Scientist: The target is a bacterial nucleotidyl transferase of the AbiEii/AbiGii toxin family: MERILQLLNEMETQGLILRYAIGGGMAVVFYAPPIMTNDLDIYTLLPPTNSPIIVLTPLYQFLITHGGQPKGEYVEVDGLPVQFVVAYNELVEEAIWQAREITFGTTKTRVPTAEHLIAIKLQAGRDKDLWHVKLLLEHATIDEELLNRILKRHGLMERWEAFLSAGGR

The starting design is an 80-residue minibinder: RLRRRRIIIVDDDDDVDFYFGDDGIRLVAVLRGDDDPDALRFIFENPGGKRLVVEVPDASALDEALDEIEDLIDDFFDDQ

Co-folded model of the target and the binder:
Amino acid sequence: MERILQLLNEMETQGLILRYAIGGGMAVVFYAPPIMTNDLDIYTLLPPTNSPIIVLTPLYQFLITHGGQPKGEYVEVDGLPVQFVVAYNELVEEAIWQAREITFGTTKTRVPTAEHLIAIKLQAGRDKDLWHVKLLLEHATIDEELLNRILKRHGLMERWEAFLSAGGR
Amino acid sequence: RLRRRRIIIVDDDDDVDFYFGDDGIRLVAVLRGDDDPDALRFIFENPGGKRLVVEVPDASALDEALDEIEDLIDDFFDDQ
């Protein structure tokens, strides 16, 4: 994993990516007991464009040029499938900008706060996402005041209340 | 010559026709995002394994994006 993070950092340096943070199930592993996760999702801010489409080829080609192997819809680097998740709303953008800087081995990287991960997964609302919310609430130290501000700012208080009343904790 | 590809987008009951040259380019995948259900991602590949990965962040605007995607296919794969 460390080599992949070094490649992502170089992509930021070259301007291929504006900013990234580790996302998906792998981000949860930084806060909770290890879960089975087979891939690396990268929350990705791209330089702005006027086009109705986003061309992701340069990102995946960068990985391929550095030893990545195309496998179906992914590029696999050192046995780990990598996927770029383009920031699709203000919540994900905020999570990337306010992500925690951490060190993995000797490599600097970013992981969203546990509070942003809860909000993102609550918004997505799939069964696996709500399971991740349960893990984060059980094992991470949650700043409840911060979480409530994030949920209010992004219109998620009704989903949060529904999650709690369904026995989500 | 152009080849018509009809793709059924699951969950919308819509299909989409792509028109691109007859030079072995194929559509590898059409993906609806796990985290963003409004986005569609398209992967095209030529016989040499060169891949074009394009995302339409709002599938409701796919018709507006089709001409640009088709132009991009032609431009990207013409340089081989």

Where does it sit?

Colleague: Its fifth strand pairs with the target's backbone from I54 to T57, and its helix covers target P52, I53 and V55. Its sheet meets target E73, while an acidic loop reaches toward target Y88 and R126. These structures and all the outcomes are computed, so treat them as plausible estimates rather than measurements.

Scientist: What does V to T at binder position 53 do?

Colleague: The modelled interface improves, making this the current lead. Like valine, threonine pairs with the target backbone and rests against target L56 and Y60. Both are branched residues suited to strands, and the unchanged contacts leave the gain unexplained.

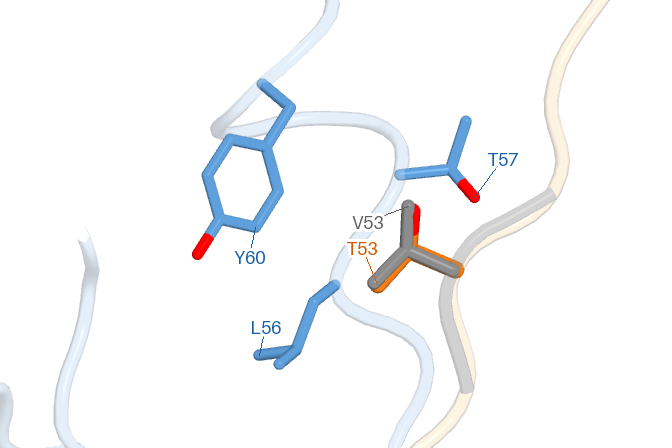
V to T at position 53 beside target L56, T57 and Y60, with the old side chain gray, the new one orange and target residues blue. Throughout, dashed lines are the polar contacts of just the one model drawn; the text goes by what most predictions agree on, which may be fewer bonds.

Scientist: And L to I at position 31 with E to V at 55?

Colleague: This variant scores below the current lead and is dropped. Residue 31 still touches target E73, and valine adds contact with target L56. However, binder T53 loses a backbone pairing with target T57, and binder D35 stops packing against target Y88, which may outweigh that addition.

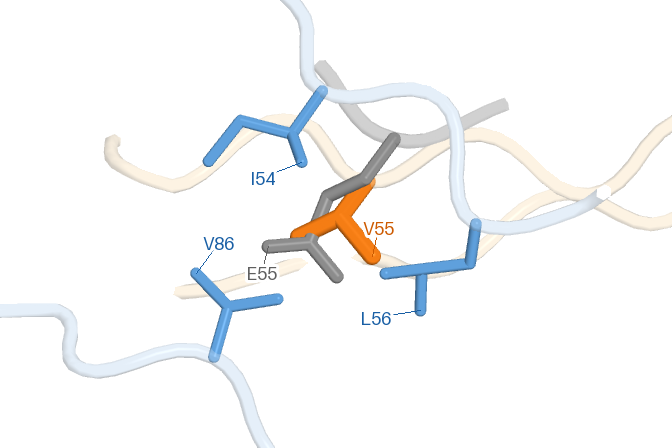
E to V at position 55, with target I54, L56 and V86.

Scientist: What about L to F at 31 and A to L at 65?

Colleague: The pair is predicted to strengthen binding, and both carry forward. Phenylalanine keeps the contact with target E73. On the helix, alanine reaches only target P52, whereas leucine also covers I53. Burying more nonpolar surface plausibly helps, though neither substitution is tested alone.

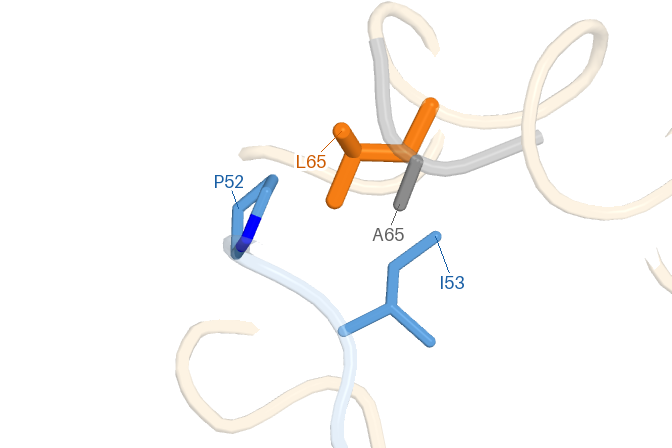
A to L at position 65, with target P52 and I53.

Scientist: How about F to M at 31 and D to E at 35?

Colleague: That is expected to enhance affinity, and it becomes the current lead. Methionine stays against target E73. Glutamate, one carbon longer than aspartate, trades a salt bridge with target R126 for one with K121, hydrogen bonds to target Y43 and touches A124. The extra reach may suit this polar patch, despite the like charge of target D129 nearby.

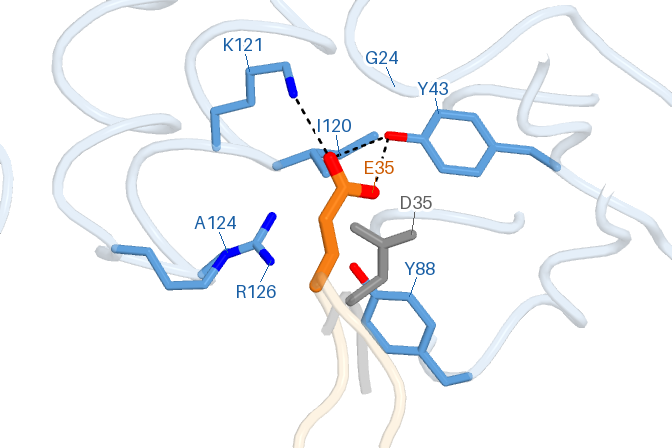
D to E at position 35, with target Y43, Y88, K121, A124 and R126.

Scientist: Take D to V at 14, L to V at 40, E to L at 55 and P to L at 57.

Colleague: The modelled interface improves, and all four join the current lead. Positions 14 and 40 have no lasting target contact. Binder L55 keeps the backbone pairing and adds packing against target I54, L56 and V86, while binder L57 touches target Y88 as well as I54. Leucines covering this hydrophobic patch are a likely, but unisolated, cause.

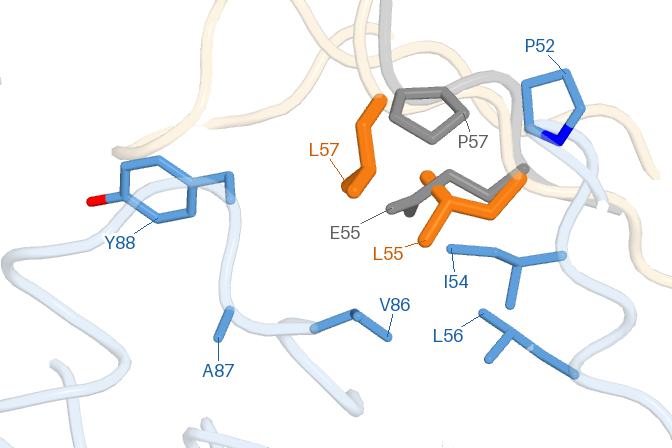
E to L at 55 and P to L at 57, with target I54, L56, V86 and Y88.

Scientist: What of E to N at 35, R to F at 51, L to K at 52 and E to A at 68?

Colleague: It is expected to be a much weaker binder and is discarded. No reliable placement emerges, so the new contacts are unknown. It removes the charge that pairs with target K121 and the arginine that hydrogen bonds to target G72's backbone, either of which could matter.

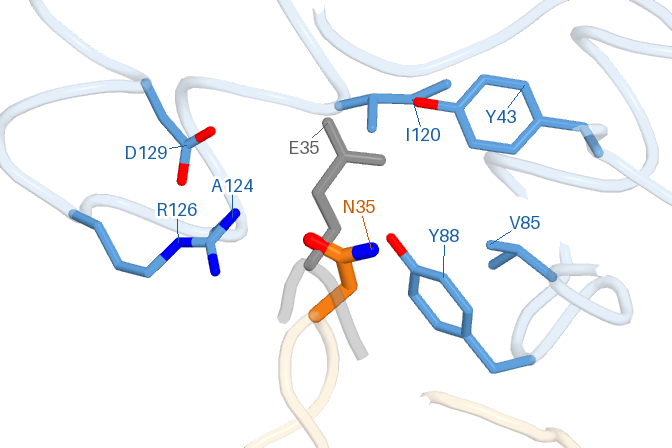
E to N at position 35, with target Y43, Y88, A124 and R126.

Scientist: And A to I at 29?

Colleague: The prediction is essentially unchanged, so alanine stays. Isoleucine packs against target G72 and E73, where alanine only grazes E73. Meanwhile binder E35 loses its salt bridge to target K121 and gains a hydrogen bond to Y88, so the effects may cancel.

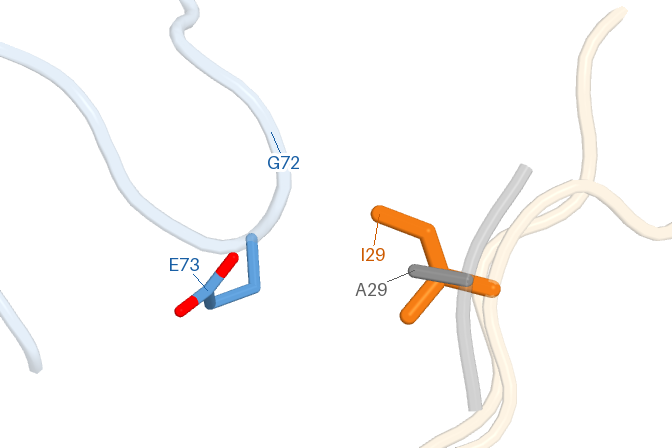
A to I at position 29, with target G72 and E73.

Scientist: What happens with R to L at 41 and V to W at 56?

Colleague: The modelled interface deteriorates sharply, leaving no trustworthy pose, and neither is kept. Leucine cannot reproduce arginine's hydrogen bond to target F84's backbone. Tryptophan may also be too bulky where valine just brushes target P52.

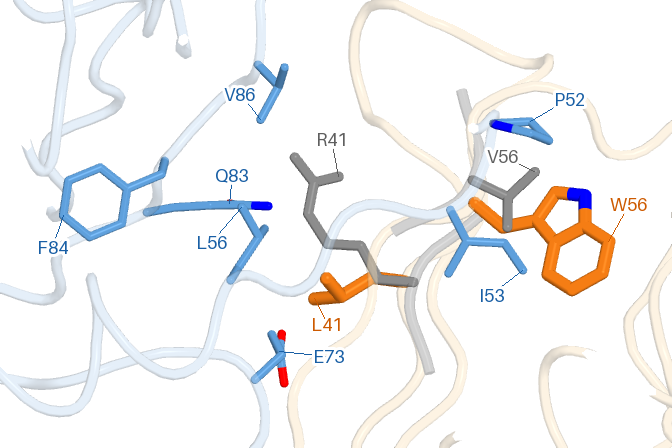
R to L at 41 and V to W at 56, with target P52, I53, Q83 and F84.

Scientist: How about I to V at 25?

Colleague: It scores level with the current lead and isn't adopted. Neither side chain makes steady target contact from this loop, so one carbon fewer presumably matters little.

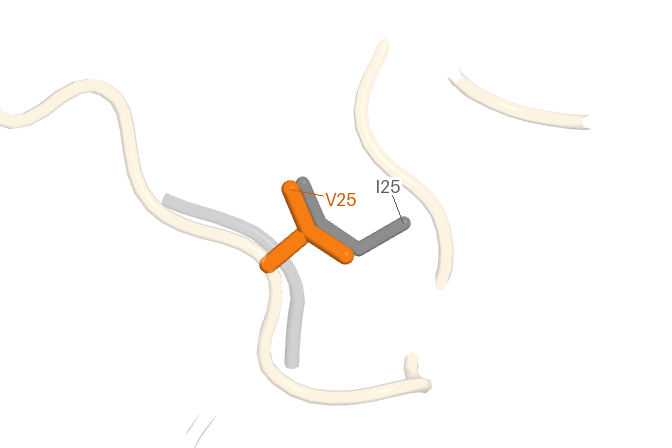
I to V at position 25, with no target residue close enough to draw.

Scientist: And A to K at 29 with D to E at 36?

Colleague: Together they are expected to reduce affinity, so both are dropped. Lysine gains a salt bridge with target E73, and glutamate touches target V85 in addition to Y88. But binder E35 leaves target A124 and approaches the like-charged target D41, suggesting an unfavorable shift in the loop.

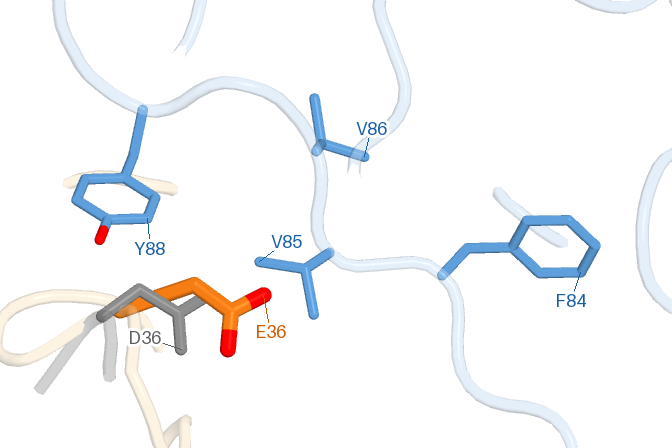
D to E at position 36, with target V85 and Y88.

Scientist: Consider E to Q at 35, D to Y at 36, L to D at 52 and L to F at 72.

Colleague: This scores far below the current lead, which stays. Its placement is too uncertain to read. The loop loses two charges, including the partner of target K121, while the strand gains one beside target V55, and the helix residue against V55 grows bulkier. Any could contribute.

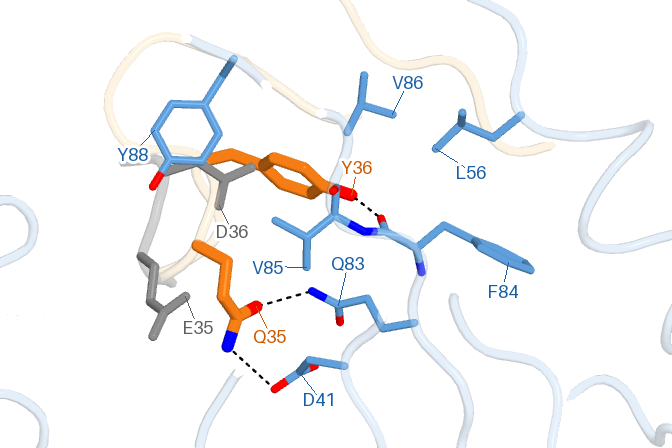
E to Q at 35 and D to Y at 36, with target D41, V85 and Y88.

Scientist: What about M to A at 31 and E to N at 35?

Colleague: Binding is predicted to weaken, and the variant is set aside. Alanine still touches target E73. Asparagine, shorter and neutral, contacts target Y88 but gives up Y43, K121 and A124. That supports a role for glutamate's length and charge, although binder R41 also loses its hydrogen bond.

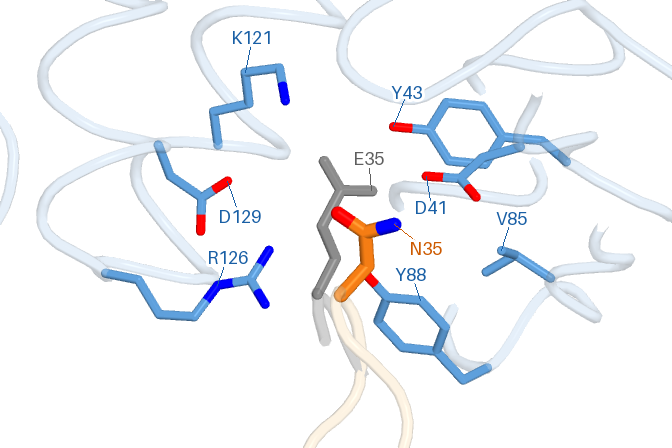
E to N at position 35, with target Y43, Y88 and K121.

Scientist: And R to A at 51, V to T at 56, L to I at 65 and I to R at 69?

Colleague: A large drop in affinity is expected, with no dependable pose, so none is retained. Alanine cannot replace arginine's reach to target P70 and G72, and position 69 puts a charge where isoleucine meets hydrophobic target I53. Both are possible causes.

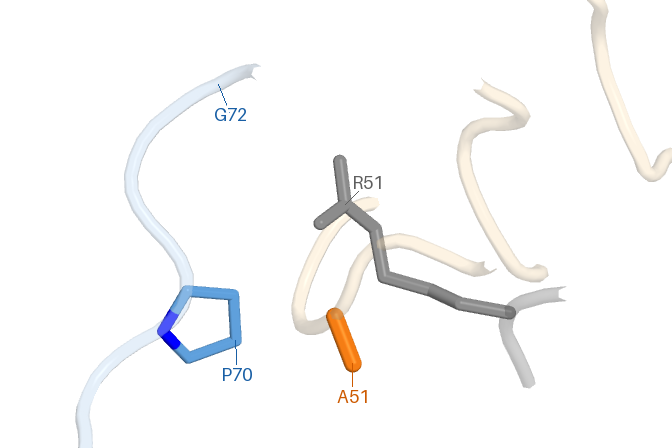
R to A at position 51, laid onto the earlier design's pose, with target P70 and G72.

Scientist: How about A to G at 29, R to W at 41, R to K at 51 and V to D at 54?

Colleague: The modelled interface deteriorates severely, and the current lead stands. The pose is unresolved, so explanations are tentative. Both arginines that bond to the target backbone are replaced, glycine and aspartate suit strands poorly, and the aspartate would lie near target I53 and I54.

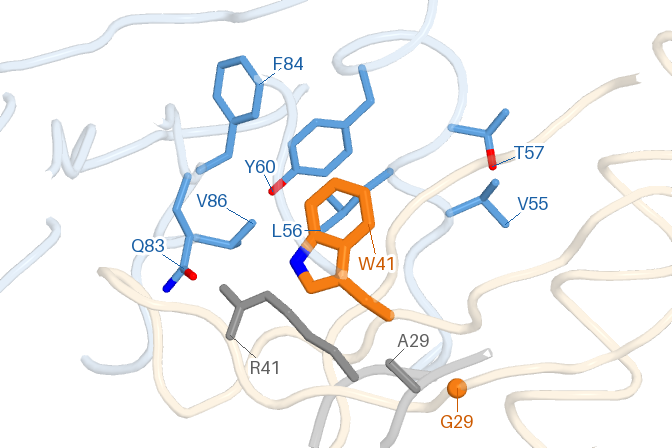
R to W at 41 and A to G at 29, laid onto the earlier design's pose, with target L56, Y60 and F84.

Scientist: What does D to N at 34 do with L to F at 55?

Colleague: The pair is predicted to weaken binding greatly and is rejected. Asparagine still touches target R126 but cannot form aspartate's salt bridge. Phenylalanine meets target I54, L56 and V86 just as leucine does, so the lost charge is the more visible suspect.

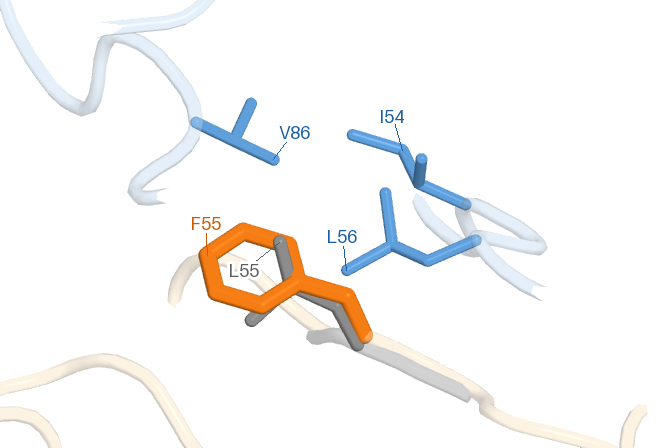
L to F at position 55, with target I54, L56 and V86.

Scientist: And R to K at 41 with T to I at 53?

Colleague: Predicted affinity holds about steady, and neither carries forward. Lysine loses the hydrogen bond to target F84, while isoleucine keeps the strand pairing and adds packing on target T57. Either that bond is dispensable or the gains offset it.

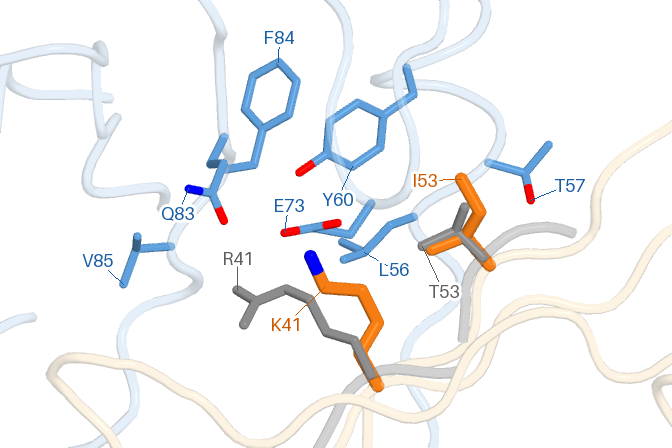
T to I at 53 and R to K at 41, with target L56, T57, Y60 and F84.

Scientist: What about V to L at 54 and E to D at 68?

Colleague: It scores about the same, so the current lead remains. Leucine settles against target I53 and V55, more closely than valine, while the shorter aspartate largely withdraws from I53. It may be an even trade.

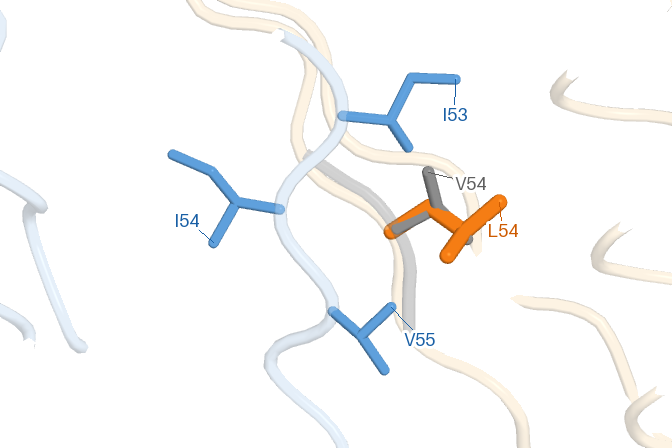
V to L at position 54, with target I53, I54 and V55.

Scientist: And L to F at both 52 and 55?

Colleague: Expect a weaker binder; both leucines stay. Binder F52 packs against target V55, but binder L72 loses that contact, perhaps crowded out. Binder F55 again reaches no new partner.

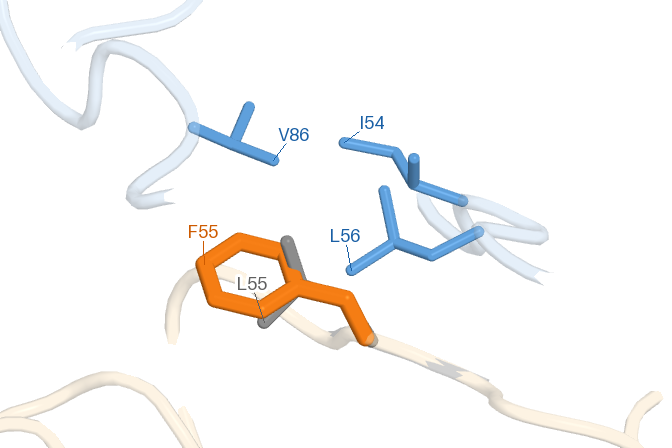
L to F at position 55, with target I54, L56 and V86.

Scientist: Which design comes out best overall?

Colleague: The one carrying binder V14, M31, E35, V40, T53, L55, L57 and L65. It scores far above the start, with a confidently predicted interface: RLRRRRIIIVDDDVDVDFYFGDDGIRLVAVMRGDEDPDAVRFIFENPGGKRLTVLVLDASALDELLDEIEDLIDDFFDDQ

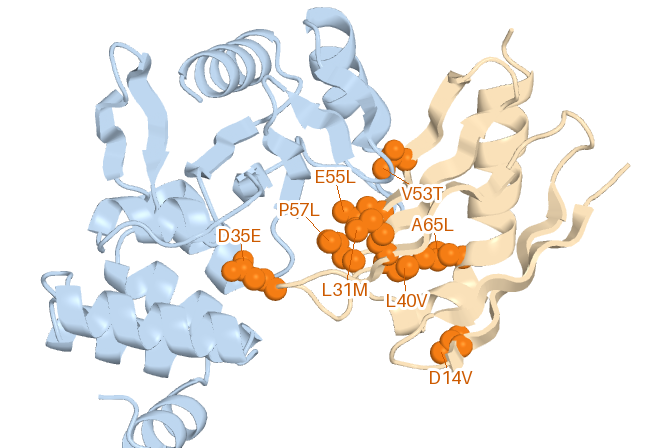
The final complex, with the target pale blue, the binder pale orange and side chains that differ from the start as orange spheres.

Scientist: So what does this target want from a binder?

Colleague: The predictions favor strand pairing through binder positions 53 and 55, with a branched residue such as threonine at 53. Around it they favor aliphatic side chains: leucines at 55 and 57 against target I54, L56, V86 and Y88, and binder L65, I69 and L72 over target P52, I53 and V55. In the loop, they favor aspartate at 34 for target R126 and glutamate at 35 for target K121 and Y43. Arginine at 51 and a basic residue at 41 look worth keeping.

They disfavor neutralizing that loop, putting charges against the hydrophobic stretch, and crowding the paired strand with aromatic rings, though those warnings all rest on combined substitutions.